How does a nanobody hold on to a surface made of a helical patch with flexible-looking loops at its edges? The site here, on a PIN domain-containing protein from the Rhizobium/Agrobacterium group, mixes aliphatic side chains, a tyrosine, glycines and a few polar groups. A binder has to cover the nonpolar parts without crowding them or stranding a polar atom away from water.

Target sequence: MRVLLDTHMIIAIVQRKLTDRFPDVQRVLLDAATEGFVSVASLWEIAIKTRLGKLQPGLTLDVIPAYLQGTGLKILPIDIAHVITAADPEPETRDPFDRLLLAQCKVEGLQLATVDRLLADHPLALRL

Starting nanobody: EVQLVESGGGLVQAGGSLRLSCVASGIISDLDGAAWYRQPPGNERDWVATIIDDKIGYADSVKGRFTVSRDNAKNTLYLQMNSLEPEDTATYYCWDFDSEIWGQGTLVTVSS

Residues are numbered sequentially along each chain, not by an antibody scheme. The structures are models, so every effect on binding described here is a prediction and not a measurement.

At the start, the binder's framework residues Tyr37 and Trp47 meet target Ala66, whose backbone also forms a hydrogen bond with binder Thr50. CDR2 covers the target around Gly70, while CDR3 reaches target Arg16, Leu59, Val63, Ala66 and Tyr67. Each step makes one substitution in the parent, meaning the best design so far.

Step 1. What does I52P do in the binder's CDR2?

Result: It is predicted to be severely damaging. Ile52 rests against target Tyr67, Gly70 and Thr71, whereas the proline variant cannot be placed reliably on the target. Proline restricts the backbone and lacks an amide hydrogen, so it may distort CDR2. The parent stays.

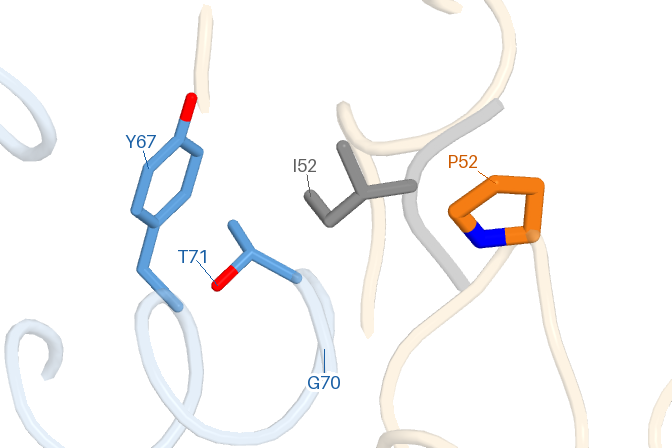
I52P is overlaid on the parent's pose beside target Tyr67, Gly70 and Thr71, with the old side chain gray, the new one orange and target residues blue. Here and below, any dashes link polar atoms that lie close in one sampled model; the description keeps to bonds found in a majority of the models.

Step 2. How does the binder respond to D32N in CDR1?

Result: The variant is predicted to bind more tightly and becomes the parent. Neither Asp32 nor Asn32 touches the target consistently, so contacts do not explain the gain. Removing a negative charge might act indirectly, for example on the neighboring loops.

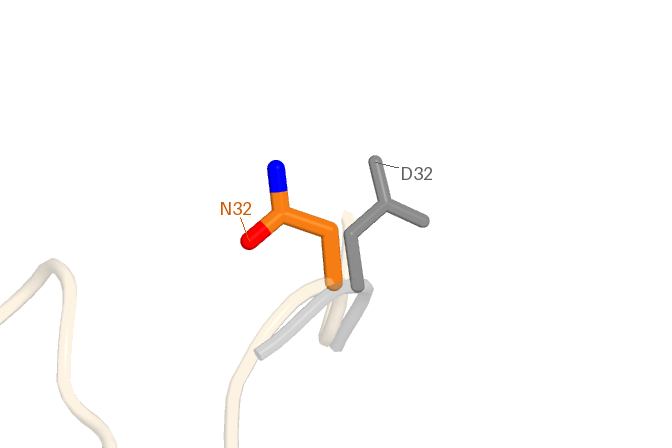
D32N is shown with no target residue near enough to draw.

Step 3. What follows from F97Y, which adds a hydroxyl to a ring in CDR3?

Result: This is expected to hurt badly, and Phe97 is kept. The binder's phenyl ring sits among target Leu59, Val63, Ala66 and Tyr67, but with tyrosine the model finds no dependable binding arrangement. That largely nonpolar cluster may offer the hydroxyl neither room nor a partner.

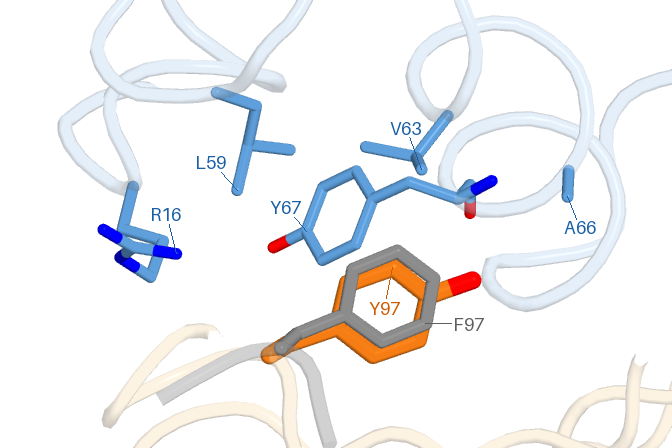
F97Y is shown with target Arg16, Leu59, Val63, Ala66 and Tyr67.

Step 4. What is the effect of D98N, at the next CDR3 position?

Result: The substitution is predicted to be tolerated, with no clear gain, so the parent stands. Binder Asp98 forms a salt bridge with target Arg16, which the neutral Asn98 only grazes. The ion pair seems to add little, perhaps because water competes for both charges.

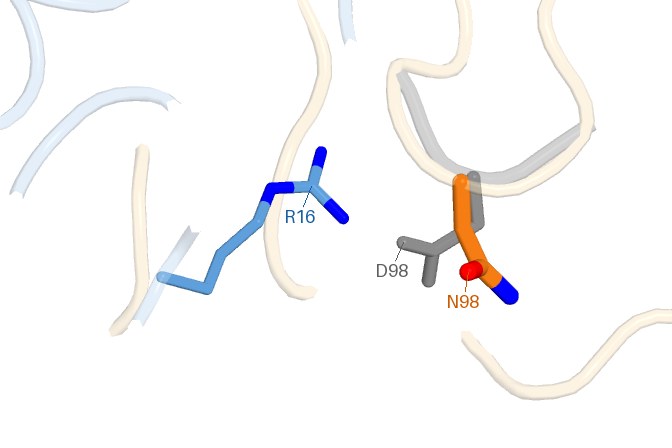
D98N is shown with target Arg16.

Step 5. How does F97D fare, exchanging the CDR3 ring for a short acid?

Result: It is computed to be strongly unfavorable and is dropped. The binder no longer has a convincing placement. Aspartate probably cannot span target Leu59, Val63, Ala66 and Tyr67 as Phe97 does, and burying its charge there would be costly.

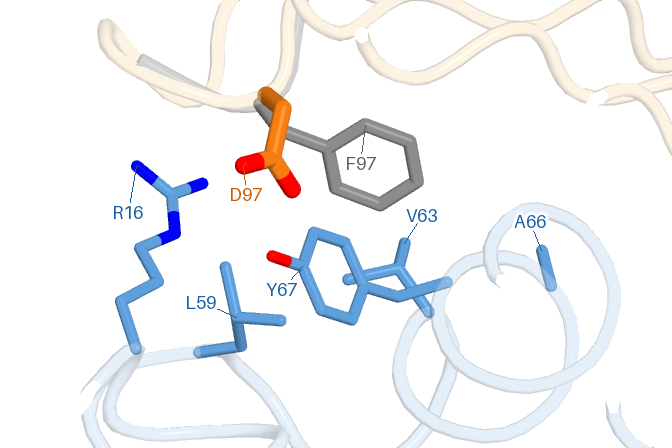
F97D is overlaid on the parent's pose near target Arg16, Leu59, Val63, Ala66 and Tyr67.

Step 6. What happens when E100R reverses a charge in CDR3?

Result: The variant is far less likely to bind, by the model, and Glu100 stays. In the parent, this glutamate only brushes target Gly58 and Leu59, yet with arginine the whole complex becomes uncertain. Such light contact does not explain the loss, although a longer, positive side chain could disturb the loop or its approach to the target.

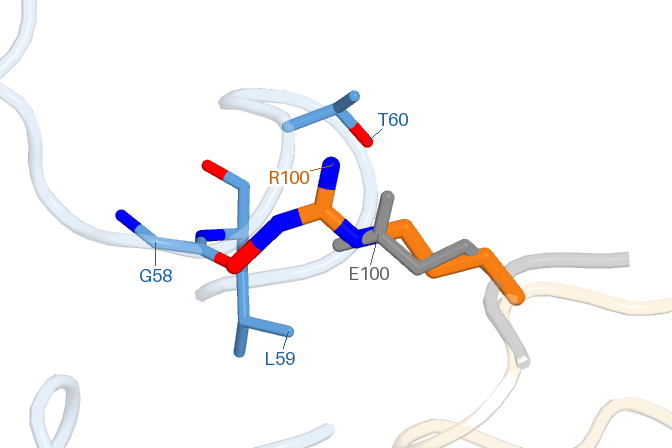
E100R is shown with target Gly58, Leu59 and Thr60.

Step 7. What does F97M, with its flexible nonpolar chain, do in CDR3?

Result: Binding is predicted to be much weaker, so the parent is unchanged. The fit of Phe97 against target Leu59, Val63, Ala66 and Tyr67 gives way to a complex the model cannot settle. Being hydrophobic is apparently not enough, and a flat, rigid shape may matter too.

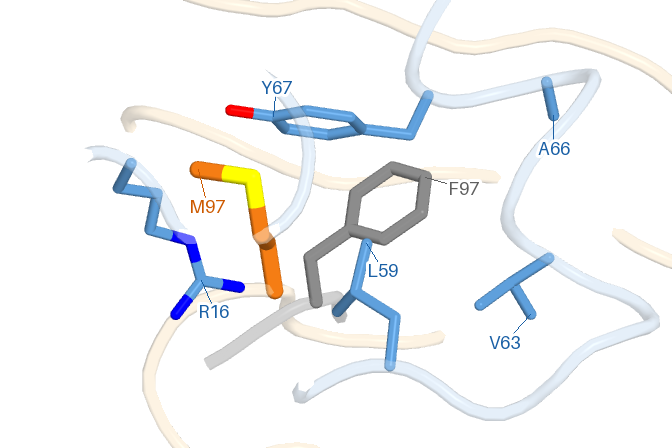
F97M is shown with target Arg16, Leu59, Val63, Ala66 and Tyr67.

Step 8. How does I52V, which removes one carbon in CDR2, affect the design?

Result: It is expected to help, and Val52 is carried forward with Asn32. In the current parent, Ile52 lies against target Tyr67 and Gly70. Valine keeps both and also meets Thr71, while binder Tyr37 loses its contact with target Ala66. The shorter branched side chain plausibly lets CDR2 sit closer to the helix.

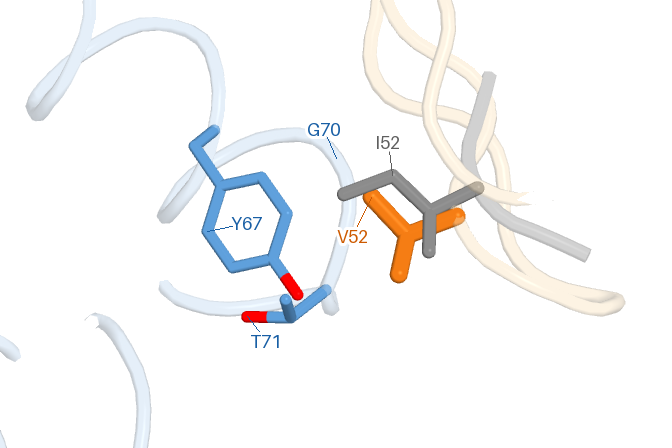
I52V is shown with target Tyr67, Gly70 and Thr71.

Step 9. What comes of G57L, which gives a CDR2 glycine a side chain?

Result: The model rates it as highly unfavorable, and it is discarded. Binder Gly57 skims target Gln69 and Gly70, while the leucine variant has no trustworthy docked position. There may be too little space for a side chain, or the backbone may need glycine's freedom.

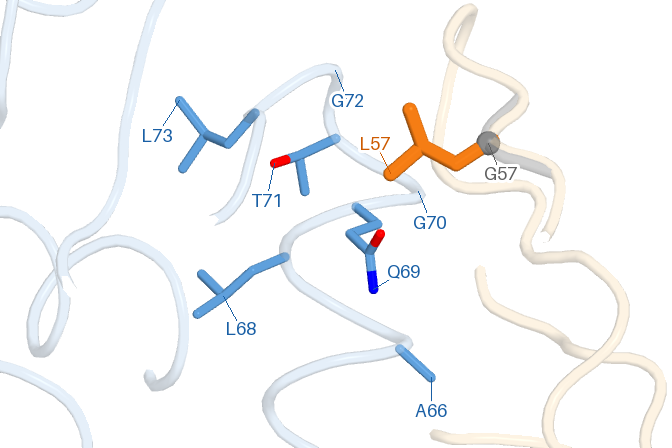
G57L is overlaid on the parent's pose beside the target stretch from Ala66 to Leu73, including Gln69 and Gly70.

Step 10. What about I56T, at the neighboring CDR2 position?

Result: Predicted binding is essentially unchanged, and the parent keeps Ile56. The isoleucine makes only glancing contact with target Gly70, and threonine is similarly marginal against Gln69 and Gly70. This position seems peripheral enough to accept either a nonpolar or a polar branched residue.

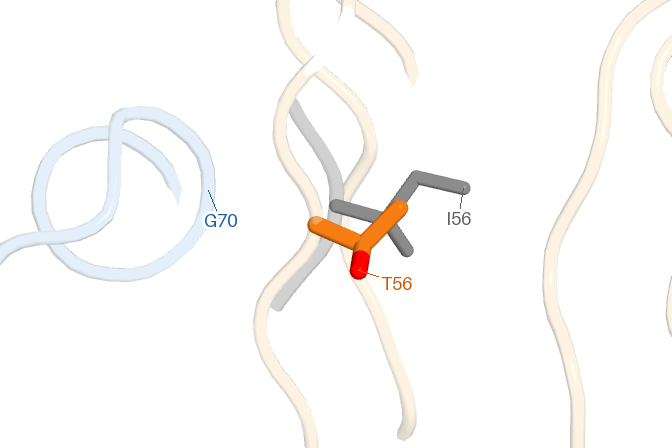
I56T is shown with target Gly70.

Step 11. How does W95L, replacing an indole in CDR3 with an aliphatic group, turn out?

Result: It is predicted to be advantageous, and Leu95 joins the parent. Both side chains lean on target Val63, but in the variant binder Glu100 also settles against target Leu59 and Thr60. The smaller residue may preserve the hydrophobic contact while allowing the rest of CDR3 to approach.

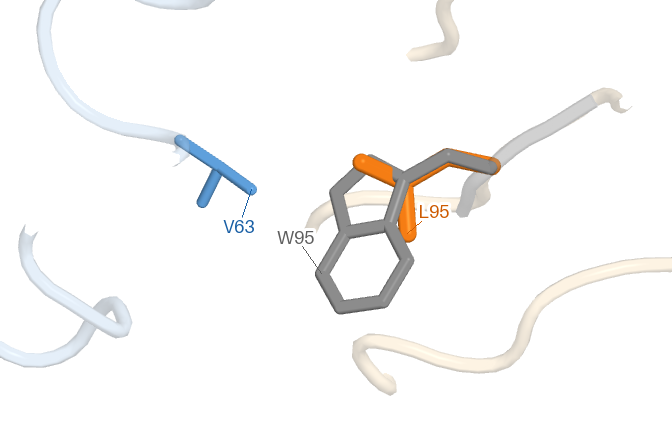
W95L is shown with target Val63.

Step 12. With Leu95 in place, what does F97E do?

Result: It is expected to hurt greatly and is not kept. Phe97 still covers target Leu59, Val63, Ala66 and Tyr67 in the parent, whereas the glutamate variant yields no credible complex. Its extra reach over aspartate presumably does nothing to solve the problem of a charge among nonpolar groups.

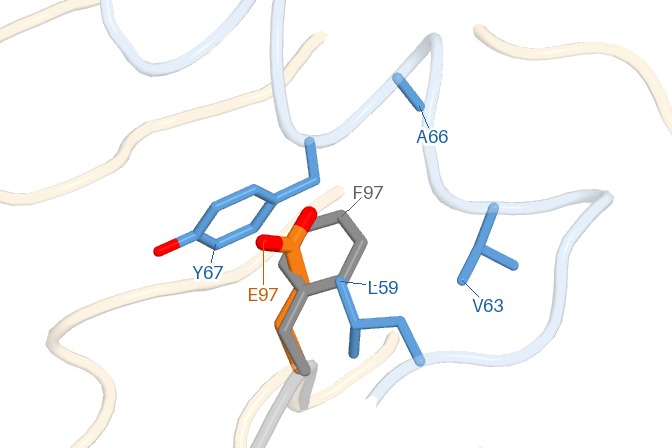
F97E is overlaid on the parent's pose near target Leu59, Val63, Ala66 and Tyr67.

Step 13. How does the branched, nonpolar side chain of F97L compare?

Result: The variant is predicted to bind far more weakly, leaving the parent as it is. Binder Leu97 retains the contact with target Tyr67 but loses Leu59, Val63 and Ala66. Leucine seems to have suitable chemistry but too little breadth to bridge the target's loop and helix.

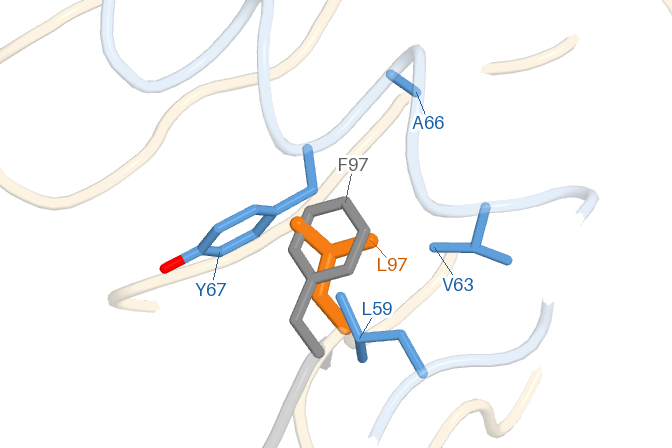
F97L is shown with target Leu59, Val63, Ala66 and Tyr67.

Step 14. What is the consequence of L95P in CDR3?

Result: This is computed to be very unfavorable, so Leu95 remains. Leucine rests on target Val63, but with proline the binder's position is unresolved. Proline may both fall short of Val63 and disrupt the strand leading into CDR3.

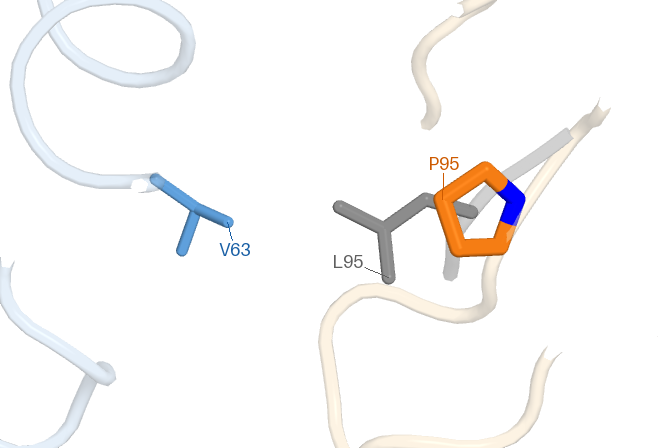
L95P is overlaid on the parent's pose beside target Val63.

Step 15. What does F97M do now that the parent carries Val52 and Leu95?

Result: It is predicted to bind more weakly, though the penalty is milder than in step 7, and Phe97 stays. Binder Met97 reaches target Ala66 and Tyr67 but misses Leu59 and Val63. The improved parent may cushion the loss, but methionine still covers only part of the ring's footprint.

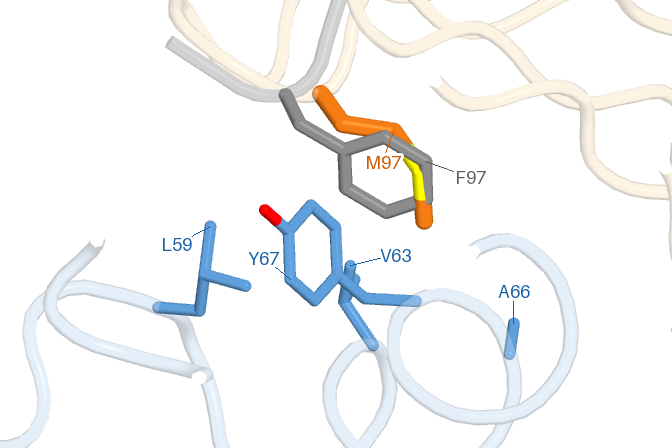
F97M is shown in this parent with target Leu59, Val63, Ala66 and Tyr67.

Step 16. How does F97R, a long positive side chain, behave in CDR3?

Result: By the model, the variant is much less likely to bind, and it is set aside. No well-defined complex replaces the one in which Phe97 meets target Leu59, Val63, Ala66 and Tyr67. Arginine has a flat tip, but its charge probably suits this cluster no better than the acids do.

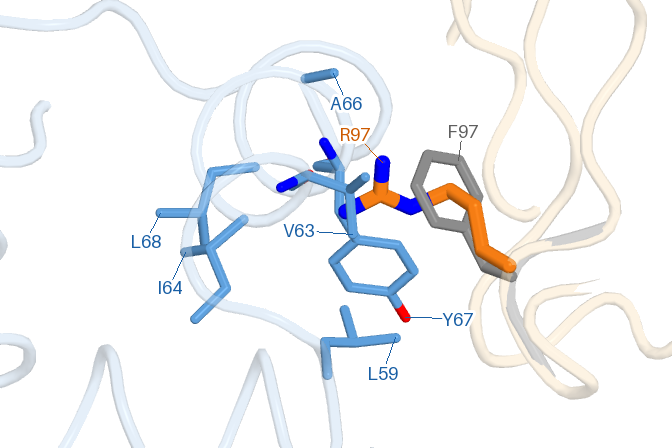
F97R is overlaid on the parent's pose among target residues including Leu59, Val63, Ala66 and Tyr67.

Step 17. What happens when E100I puts a hydrophobic residue in place of the CDR3 glutamate?

Result: It is predicted to be seriously damaging, and Glu100 is retained. In this parent, the glutamate lies against target Leu59 and Thr60 and hydrogen-bonds to both the backbone and the side chain of Thr60. Ile100 makes only faint contact with Gly58, Leu59 and Thr60. Together with the arginine result, this suggests that the target loop prefers a side chain able to accept hydrogen bonds.

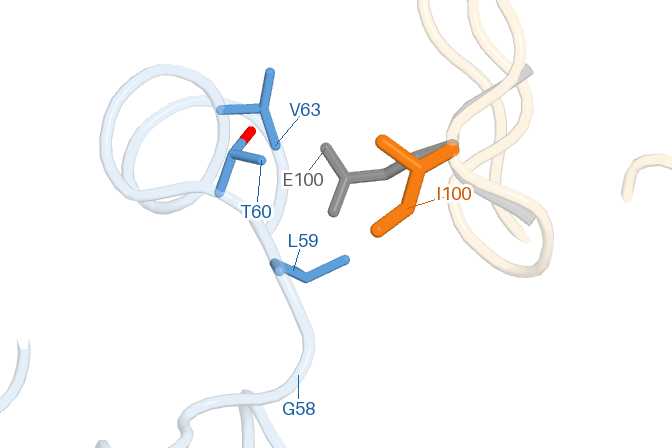
E100I is shown with target Gly58, Leu59, Thr60 and Val63.

Step 18. What does V52L, which lengthens a CDR2 side chain and moves its branch point, do?

Result: It is expected to hurt considerably, so Val52 stays. Leucine meets the same target residues as valine, namely Tyr67, Gly70 and Thr71, so the contacts alone give no explanation. Since isoleucine also fares far better than proline, branching next to the backbone, as in valine and isoleucine, may give the shape this position needs.

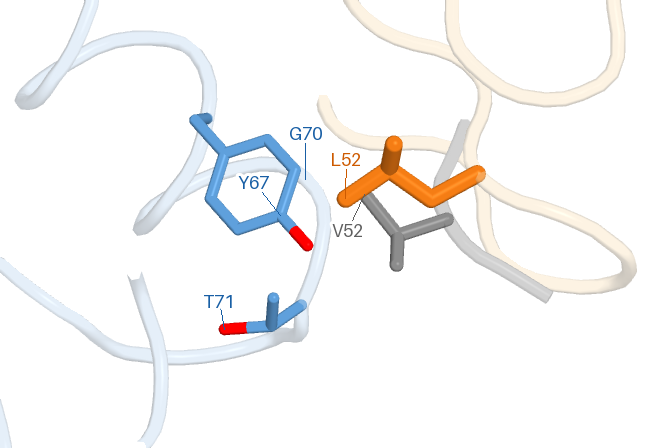
V52L is shown with target Tyr67, Gly70 and Thr71.

The best design overall carries D32N, I52V and W95L. It is predicted to bind much more tightly than the starting nanobody, and its modeled interface is confident.

Final nanobody: EVQLVESGGGLVQAGGSLRLSCVASGIISDLNGAAWYRQPPGNERDWVATIVDDKIGYADSVKGRFTVSRDNAKNTLYLQMNSLEPEDTATYYCLDFDSEIWGQGTLVTVSS

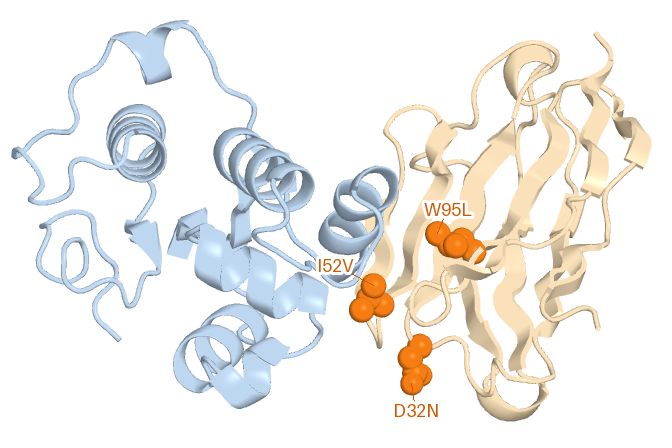
The final complex is shown with the target pale blue, the binder pale orange and the side chains that differ from the start as orange spheres.

What, then, does this target want from a binder? The predictions favor phenylalanine at binder position 97, spanning target Leu59, Val63, Ala66 and Tyr67; every alternative tried is computed to be worse. Around it they favor modest hydrophobic residues, with valine at 52 against target Tyr67, Gly70 and Thr71, and leucine at 95 against Val63. Glutamate at 100 supplies hydrogen bonds to target Thr60. Asparagine is preferred to aspartate at 32 for reasons the contacts do not reveal, while the acid at 98 and the isoleucine at 56 appear replaceable.

Binder Trp47, Thr50 and Lys55 complete the modeled interface. Trp47 covers target Ala66 and Gln69, and Thr50 and Lys55 hydrogen-bond to the target backbone at Ala66 and Leu29 respectively, though no step tests their importance. The predictions argue against proline at 52 or 95, leucine at 52 or in place of Gly57, arginine or isoleucine at 100, and added polarity, charge or loss of the ring at 97.